# Designing a nanobody against a YCII-related domain protein, one mutant at a time

The target is a YCII-related domain-containing protein from Actinomycetes, and the binder is a nanobody (VHH). Residues in both are numbered sequentially along the chains shown, not by an antibody scheme.

Target sequence: MEFALLVFGQETDWDRMTPQEREERFTANRAYGRAMTEAGVRIVYGARLARPACAEHEERAGEGVREVGGLWIIDVPSEEEALSWARAMPLSDSGRVEVRRCDGPPRDRESARPPA

Starting nanobody: QVQLVESGGGSVQAGGSLRLSCAASGTTSNIVRMGWFRQAPGKEREGVAALYIVIRGTYYADSVKGRFTVSLDNAKNTVYLQMNSLKPEDTALYYCAAKVPETVGGTVRLFSIYWGQGTQVTVSA

The predicted pose of the binder on its target:
Amino acid sequence: MEFALLVFGQETDWDRMTPQEREERFTANRAYGRAMTEAGVRIVYGARLARPACAEHEERAGEGVREVGGLWIIDVPSEEEALSWARAMPLSDSGRVEVRRCDGPPRDRESARPPA
Amino acid sequence: QVQLVESGGGSVQAGGSLRLSCAASGTTSNIVRMGWFRQAPGKEREGVAALYIVIRGTYYADSVKGRFTVSLDNAKNTVYLQMNSLKPEDTALYYCAAKVPETVGGTVRLFSIYWGQGTQVTVSA
Repeated sequence: MEFALLVFGQETDWDRMTPQEREERFTANRAYGRAMTEAGVRIVYGARLARPACAEHEERAGEGVREVGGLWIIDVPSEEEALSWARAMPLSDSGRVEVRRCDGPPRDRESARPPA
Repeated sequence: QVQLVESGGGSVQAGGSLRLSCAASGTTSNIVRMGWFRQAPGKEREGVAALYIVIRGTYYADSVKGRFTVSLDNAKNTVYLQMNSLKPEDTALYYCAAKVPETVGGTVRLFSIYWGQGTQVTVSA
């Protein structure tokens, strides 16, 4: 079954991070993807999402919690296993992840992207 | 329930080294992040170092980067803090903390925090 892991509230402003903080974030995301692959989890897709550019979203970024900043789509046998991976995600103290089952046909292999 | 026991504190002169240990026991399989905090007399408790268990990622306060190293012995459920080039301002009560995720309606957060009793570190000028 395919599940979306929707990541919120990790950094409220990517533009203000130092290059080192960005590299630590990328390193953490690669390590997380590697841990899933080594456990036999198929990663259908993974991406960090650009911050919304509209003025309304810029103001809301200071409030912290409402915008999705990243996602993983993973193929695991159950919601319990998807939640187990969500619990293992390297989140900041303000970060959270929402687990949502993909409600539709599975993506073909050409829509899958290997982690960076 | 998670129990944390720190050890390895003591007195050392400036420039010296100490290694702190934090042994975790109880229902440790749910621990996803462990960290070290410190509190000097009359000051607020501050984060020192953190380790993400699954990815083995490490994070440090700016005041200790390059001097302190956090590591994990997974077989012993024990986290270490290697403290090198110690300074008098490192004098504090050092606490181990463990974070356990909490799930509410399909949402996961790091929410429950377990604390050790603390171990004293004293650095003489």

Every structure and every outcome below is computed, not measured, so whether any of these designs really binds is unknown.

In the starting model, the nanobody's three CDRs share the work. In CDR2, binder Y52, V54 and I55 cover a mostly nonpolar patch made of the target's A31, Y32, A88 and P90, while binder Y59 packs against target E24. CDR3 runs along the target strand R96–V99, where binder G106 and V108 form backbone-to-backbone hydrogen bonds with target V99 and V97. Near the target loop L91–D93, binder R33 (CDR1) and K99 (CDR3) both form salt bridges with target D93.

Each mutant below is built on the current lead and compared with it. The starting design is the first lead.

## Y52→T + R109→E

This mutant's predicted binding is weaker, so the starting design remains the lead. Binder Y52 packs on target P90 and its side chain hydrogen-bonds to the backbone of target L91; binder R109 packs on target R96. The mutant has no reliable modelled pose, so its own contacts are unknown. Threonine has no aromatic ring to lay against the proline, which may be part of the cost. Charge alone would favor E109 beside target R96, so that substitution is harder to judge.

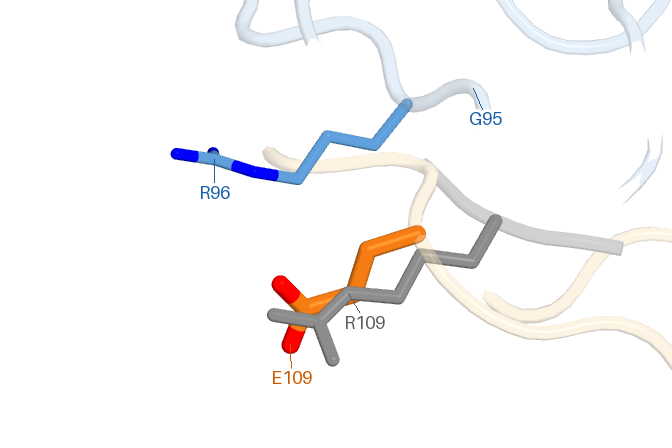
Close-up of the binder's R109→E, with the old side chain in gray, the new one in orange, and target residues G95 and R96 in blue. Here and below, any dashes link polar atoms that lie close in one sampled model; the text goes by what most predictions agree on, which may be fewer bonds.

## V32→E + R33→I

Predicted binding is weaker again, and the lead does not change. Binder V32 makes only slight contact with target R87. Its neighbor R33 does more, with a hydrogen bond to the backbone of target L91 and a salt bridge to target D93. Isoleucine's side chain can form neither, a likely contributor to the loss, though the two substitutions are not separated and the mutant's pose is unreliable.

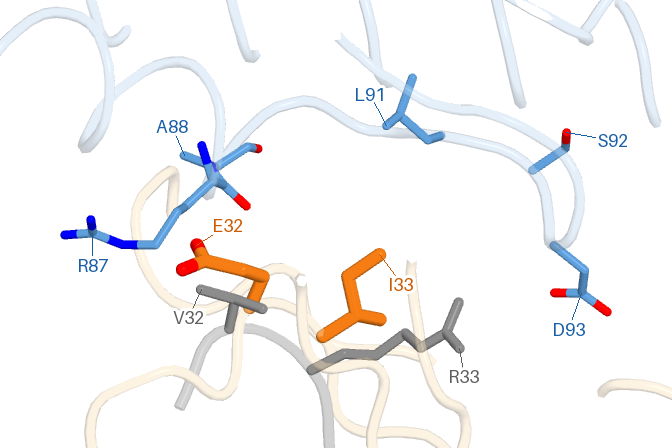
Close-up of V32→E and R33→I on the binder, with target residues R87, A88, L91, S92 and D93.

## G106→L + L110→V

This pair is predicted to be helpful: binding is stronger, and the mutant becomes the current lead. Glycine at 106 offers the target only its backbone, bonded to that of target V99. L106 keeps this bond and adds a side chain that packs on target E79, L83 and V99. That added nonpolar surface probably helps. At 110, a slight contact with target L91 gives way to slight contacts with S92, D93 and G95, so V110's share is unclear.

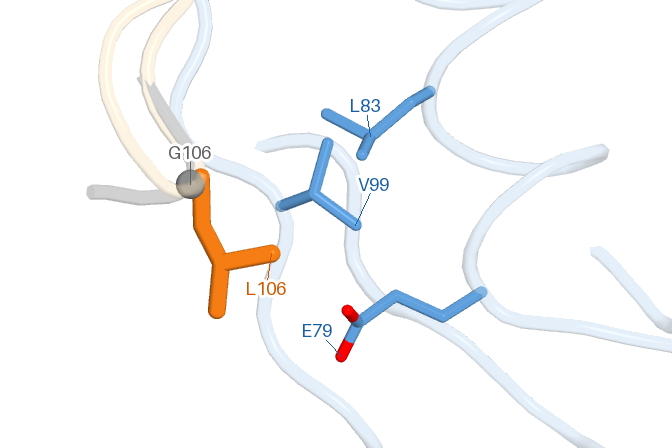
Close-up of the binder's G106→L, with target residues E79, L83 and V99.

## Y52→K + I113→V

Predicted binding is far weaker, and the lead stays. In the current lead, binder Y52 still packs on target P90, while I113 has no steady contact with the target. Suspicion therefore falls on lysine, which swaps an aromatic ring for a flexible charged chain. That is only an inference, because the mutant has no dependable pose.

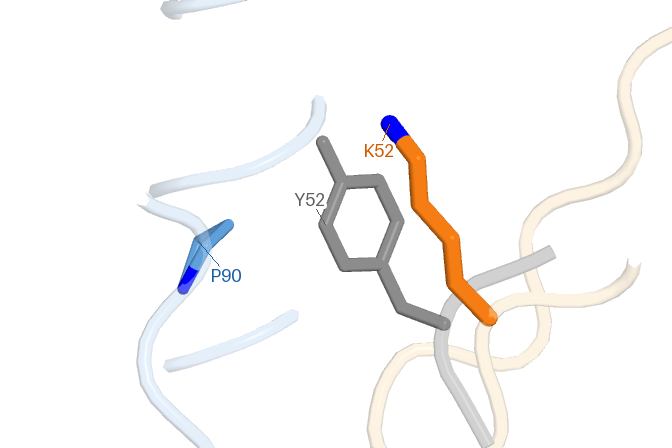
Close-up of the binder's Y52→K, with target residue P90.

## Y52→D + R56→P

This mutant is also predicted to bind far more weakly, and it is not carried forward. Aspartate is small and charged, so it cannot replace the tyrosine ring on target P90. Binder R56 has no steady target contact to lose, but proline could still disturb the CDR2 loop. The model does not settle how the blame divides.

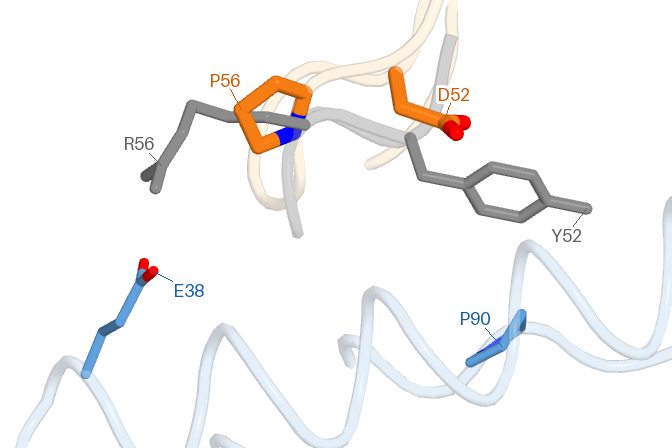
Close-up of Y52→D and R56→P on the binder, with target residues E38 and P90.

## V32→Y + V108→I

Predicted binding is weaker, and the lead holds. The new contacts do not explain why. Y32 grazes target residues R87 through L91, more of the target than V32 reached. I108 keeps everything V108 had: packing on target A86 and R87, and the backbone bonding with V97. One thing does disappear, the salt bridge between binder R33 and target D93, but whether that accounts for the result is uncertain.

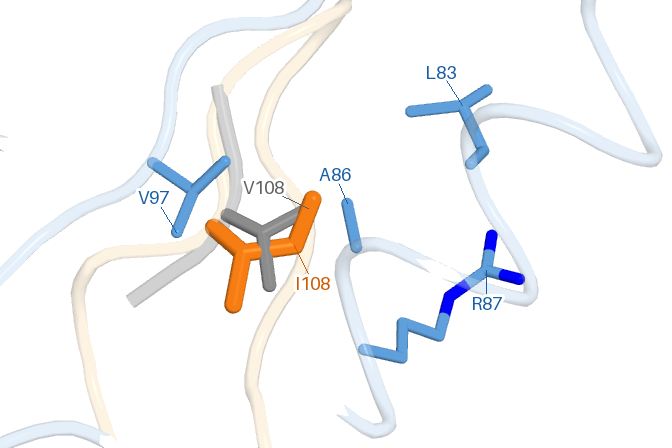
Close-up of the binder's V108→I, with target residues L83, A86, R87 and V97.

## K99→H + V108→D

The outcome is far weaker predicted binding, with no change of lead. Binder K99 forms a salt bridge with target D93, and binder V108 packs on target A86 and R87. Aspartate puts a charge where a nonpolar side chain had packed, a plausible source of harm. Histidine is usually a weaker positive partner than lysine, so it may contribute too. No trustworthy pose is available to check either idea.

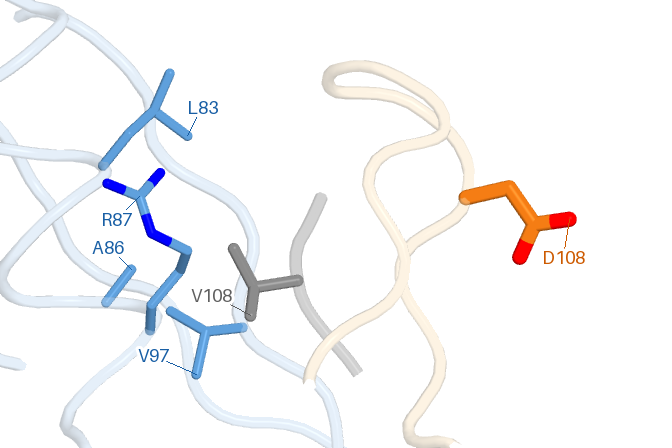
Close-up of the binder's V108→D, laid onto the earlier design's pose, with target residues L83, A86, R87 and V97.

## I55→L + V110→L

This mutant is predicted to be harmful, with far weaker binding, and the current lead stays. Binder I55 sits among target A31, Y32, A35 and P90, whereas V110 only skims S92, D93 and G95. Isoleucine and leucine are alike in size and greasiness, so simple chemistry does not explain such a large drop. The pose is too uncertain to help.

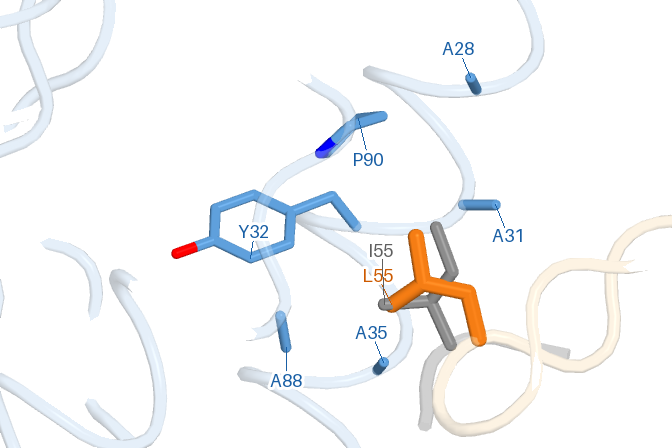
Close-up of the binder's I55→L, with target residues A28, A31, Y32, A35, A88 and P90.

## V32→Y + V108→E

Predicted binding is far weaker, and nothing is carried forward. Like aspartate, glutamate brings a negative charge to the spot where binder V108 packs on target A86 and R87, and that loss of nonpolar character is the likelier problem. Y32 is present as well, however, and the model gives no firm view of either side chain.

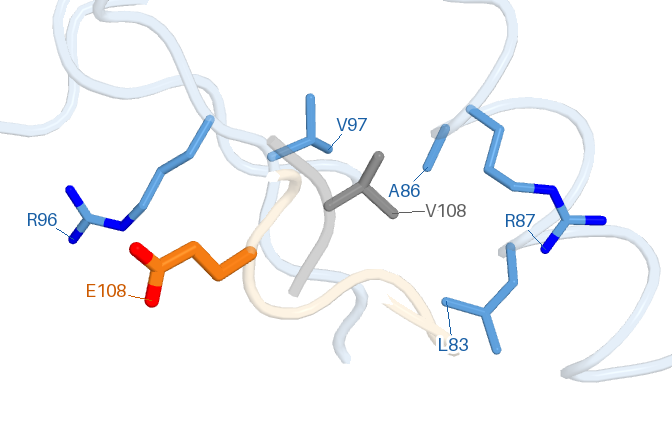
Close-up of the binder's V108→E, laid onto the earlier design's pose, with target residues L83, A86, R87, R96 and V97.

## Y52→N + L106→I

Binding is predicted to be far weaker, so the lead is kept. Asparagine, like the other replacements tried at binder 52, lacks the aromatic ring that packs on target P90. I106 is as nonpolar as the leucine that packs on target E79, L83 and V99, but its branching differs. Which substitution matters more cannot be read from this pair.

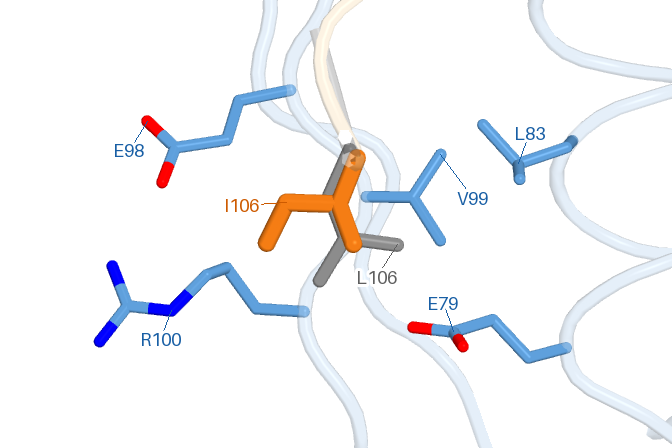
Close-up of the binder's L106→I, with target residues E79, L83, E98, V99 and R100.

## V54→A + T107→V

Predicted binding is weaker, and the lead remains. Binder V54 packs on target A88, while the smaller A54 scarcely reaches it, which may explain the loss. V107, by contrast, still packs on target R96 and adds E98. Nearby, binder I55 trades target A35 for A28.

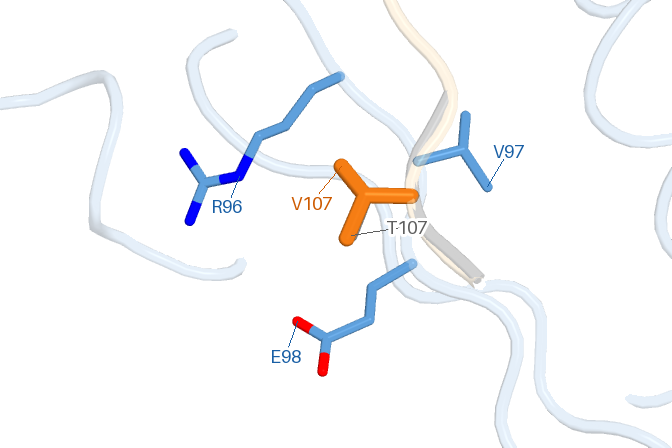
Close-up of the binder's T107→V, with target residues R96, V97 and E98.

## T107→E + V108→W

This mutant falls far below the lead in predicted binding and is dropped. Binder T107 packs on target R96, and V108 on target A86 and R87. Tryptophan is much larger than valine and may not fit in the same space. The model offers no solid pose to confirm this, and E107 could also be at fault.

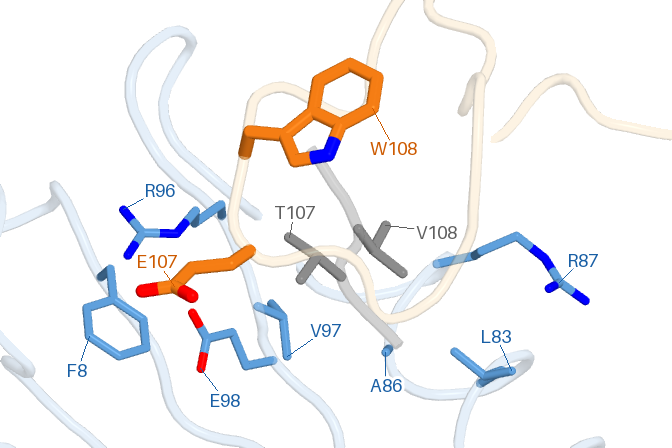
Close-up of V108→W and T107→E on the binder, laid onto the earlier design's pose, with target residues F8, L83, A86, R87, R96, V97 and E98.

## T107→M + V110→P

The pair is predicted to be harmless: binding is about the same, and the current lead is retained. M107 packs on target E98 as well as R96, and P110 packs on target L91 instead of brushing S92, D93 and G95. The extra contacts bring no visible gain, and the model does not show why.

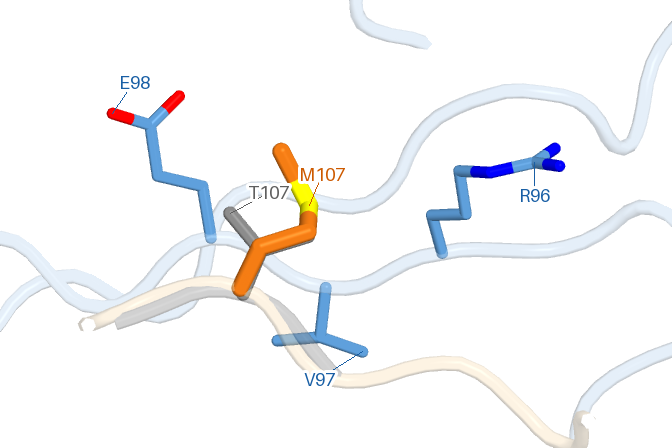
Close-up of the binder's T107→M, with target residues R96, V97 and E98.

## V54→I + R109→W

Predicted binding is far weaker, and the lead is unchanged. Binder V54 packs on target A88 and R109 on target R96. Both replacements are bulkier, so crowding is possible, but the pose is unreliable and the cause remains open.

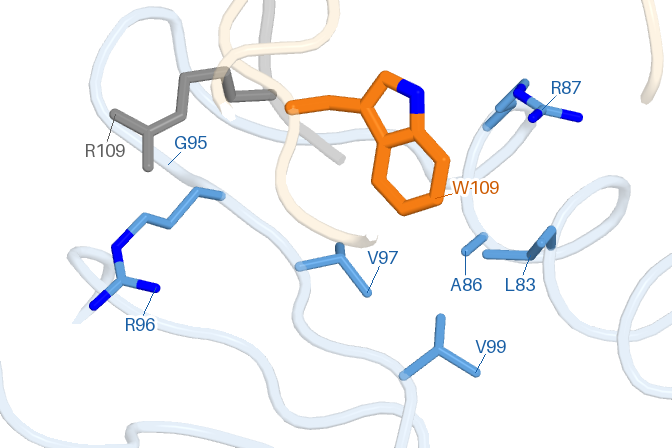
Close-up of the binder's R109→W, with target residues L83, A86, R87, G95, R96, V97 and V99.

## N30→D + V32→L

Predicted binding is stronger, and this mutant becomes the current lead. L32 packs on target A88, where V32 had only a slight contact with R87; a larger nonpolar side chain beside an alanine is a reasonable source of the gain. D30, like N30, has no steady contact here. The salt bridge from binder R33 to target D93 is lost, yet the mutant still improves.

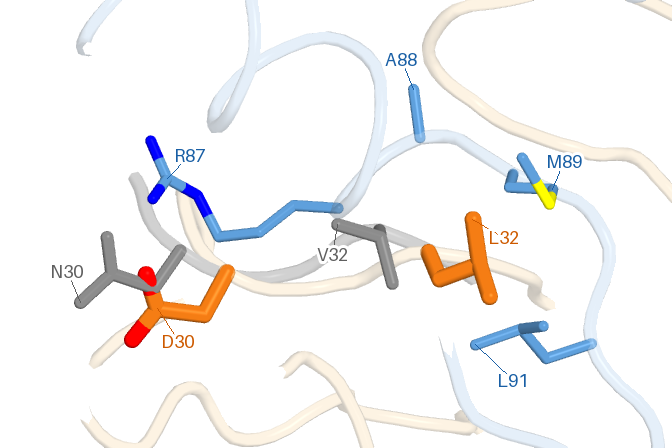
Close-up of V32→L and N30→D on the binder, with target residues R87, A88, M89 and L91.

## P101→I + T107→V

This mutant is predicted to bind far more strongly, and it takes over as the lead. I101 packs on target R87, which P101 hardly met, and the larger nonpolar side chain probably helps. V107 packs on target E98, giving up T107's contact with R96. Elsewhere, binder K99 gains a hydrogen bond to the backbone of target L91, V108 packs on V97, and V110 packs on L91. The two substitutions are not separated, so neither can claim the gain.

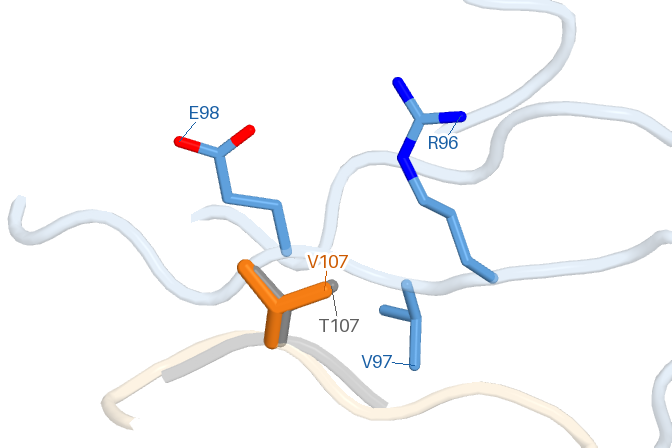
Close-up of the binder's T107→V, with target residues R96, V97 and E98.

## The best design

That mutant is the overall best, with far stronger predicted binding than the starting nanobody. It carries N30→D, V32→L, P101→I, G106→L, T107→V and L110→V. In its model, binder D30 now forms a salt bridge with target R87.

Final nanobody: QVQLVESGGGSVQAGGSLRLSCAASGTTSDILRMGWFRQAPGKEREGVAALYIVIRGTYYADSVKGRFTVSLDNAKNTVYLQMNSLKPEDTALYYCAAKVIETVGLVVRVFSIYWGQGTQVTVSA

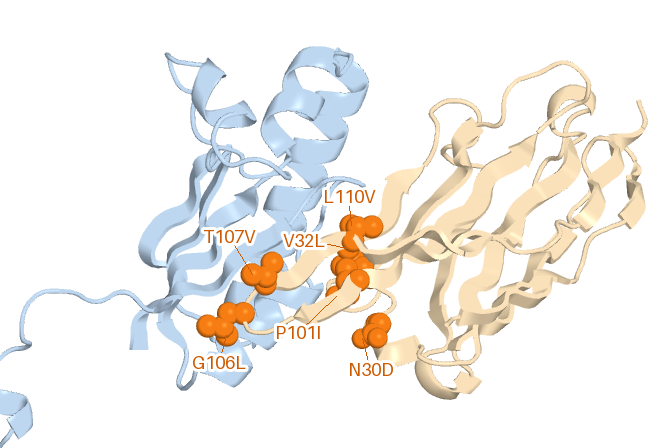
The whole final complex, with the target in pale blue, the binder in pale orange, and side chains that differ from the start as orange spheres.

## What this target wants from a binder

The predictions favor an aromatic residue at binder 52, against target P90: threonine, lysine, aspartate and asparagine all appear in weaker mutants, though always with a partner. Around target A31, Y32 and A88, they favor keeping V54 and I55, since even modest changes there accompany losses. At 32, leucine appears in a stronger mutant, and glutamate and tyrosine only in weaker ones.

In CDR3, valine at 108 looks best left alone. Isoleucine, aspartate, glutamate and tryptophan all come with weaker predicted binding, so charge and great bulk are both poor bets beside target A86 and R87. Leucine at 106 and isoleucine at 101 add nonpolar contact and arrive in improved mutants. Position 107 is more tolerant: valine appears in both a weaker and a far stronger mutant, methionine in a neutral one, and glutamate in a far weaker one.

Charge calls for more caution. Keeping K99 opposite target D93 is sensible, while R33's salt bridge to the same residue seems dispensable, because one improved mutant loses it. R109 is also worth keeping, though its closeness to the like-charged target R96 leaves the reason unclear.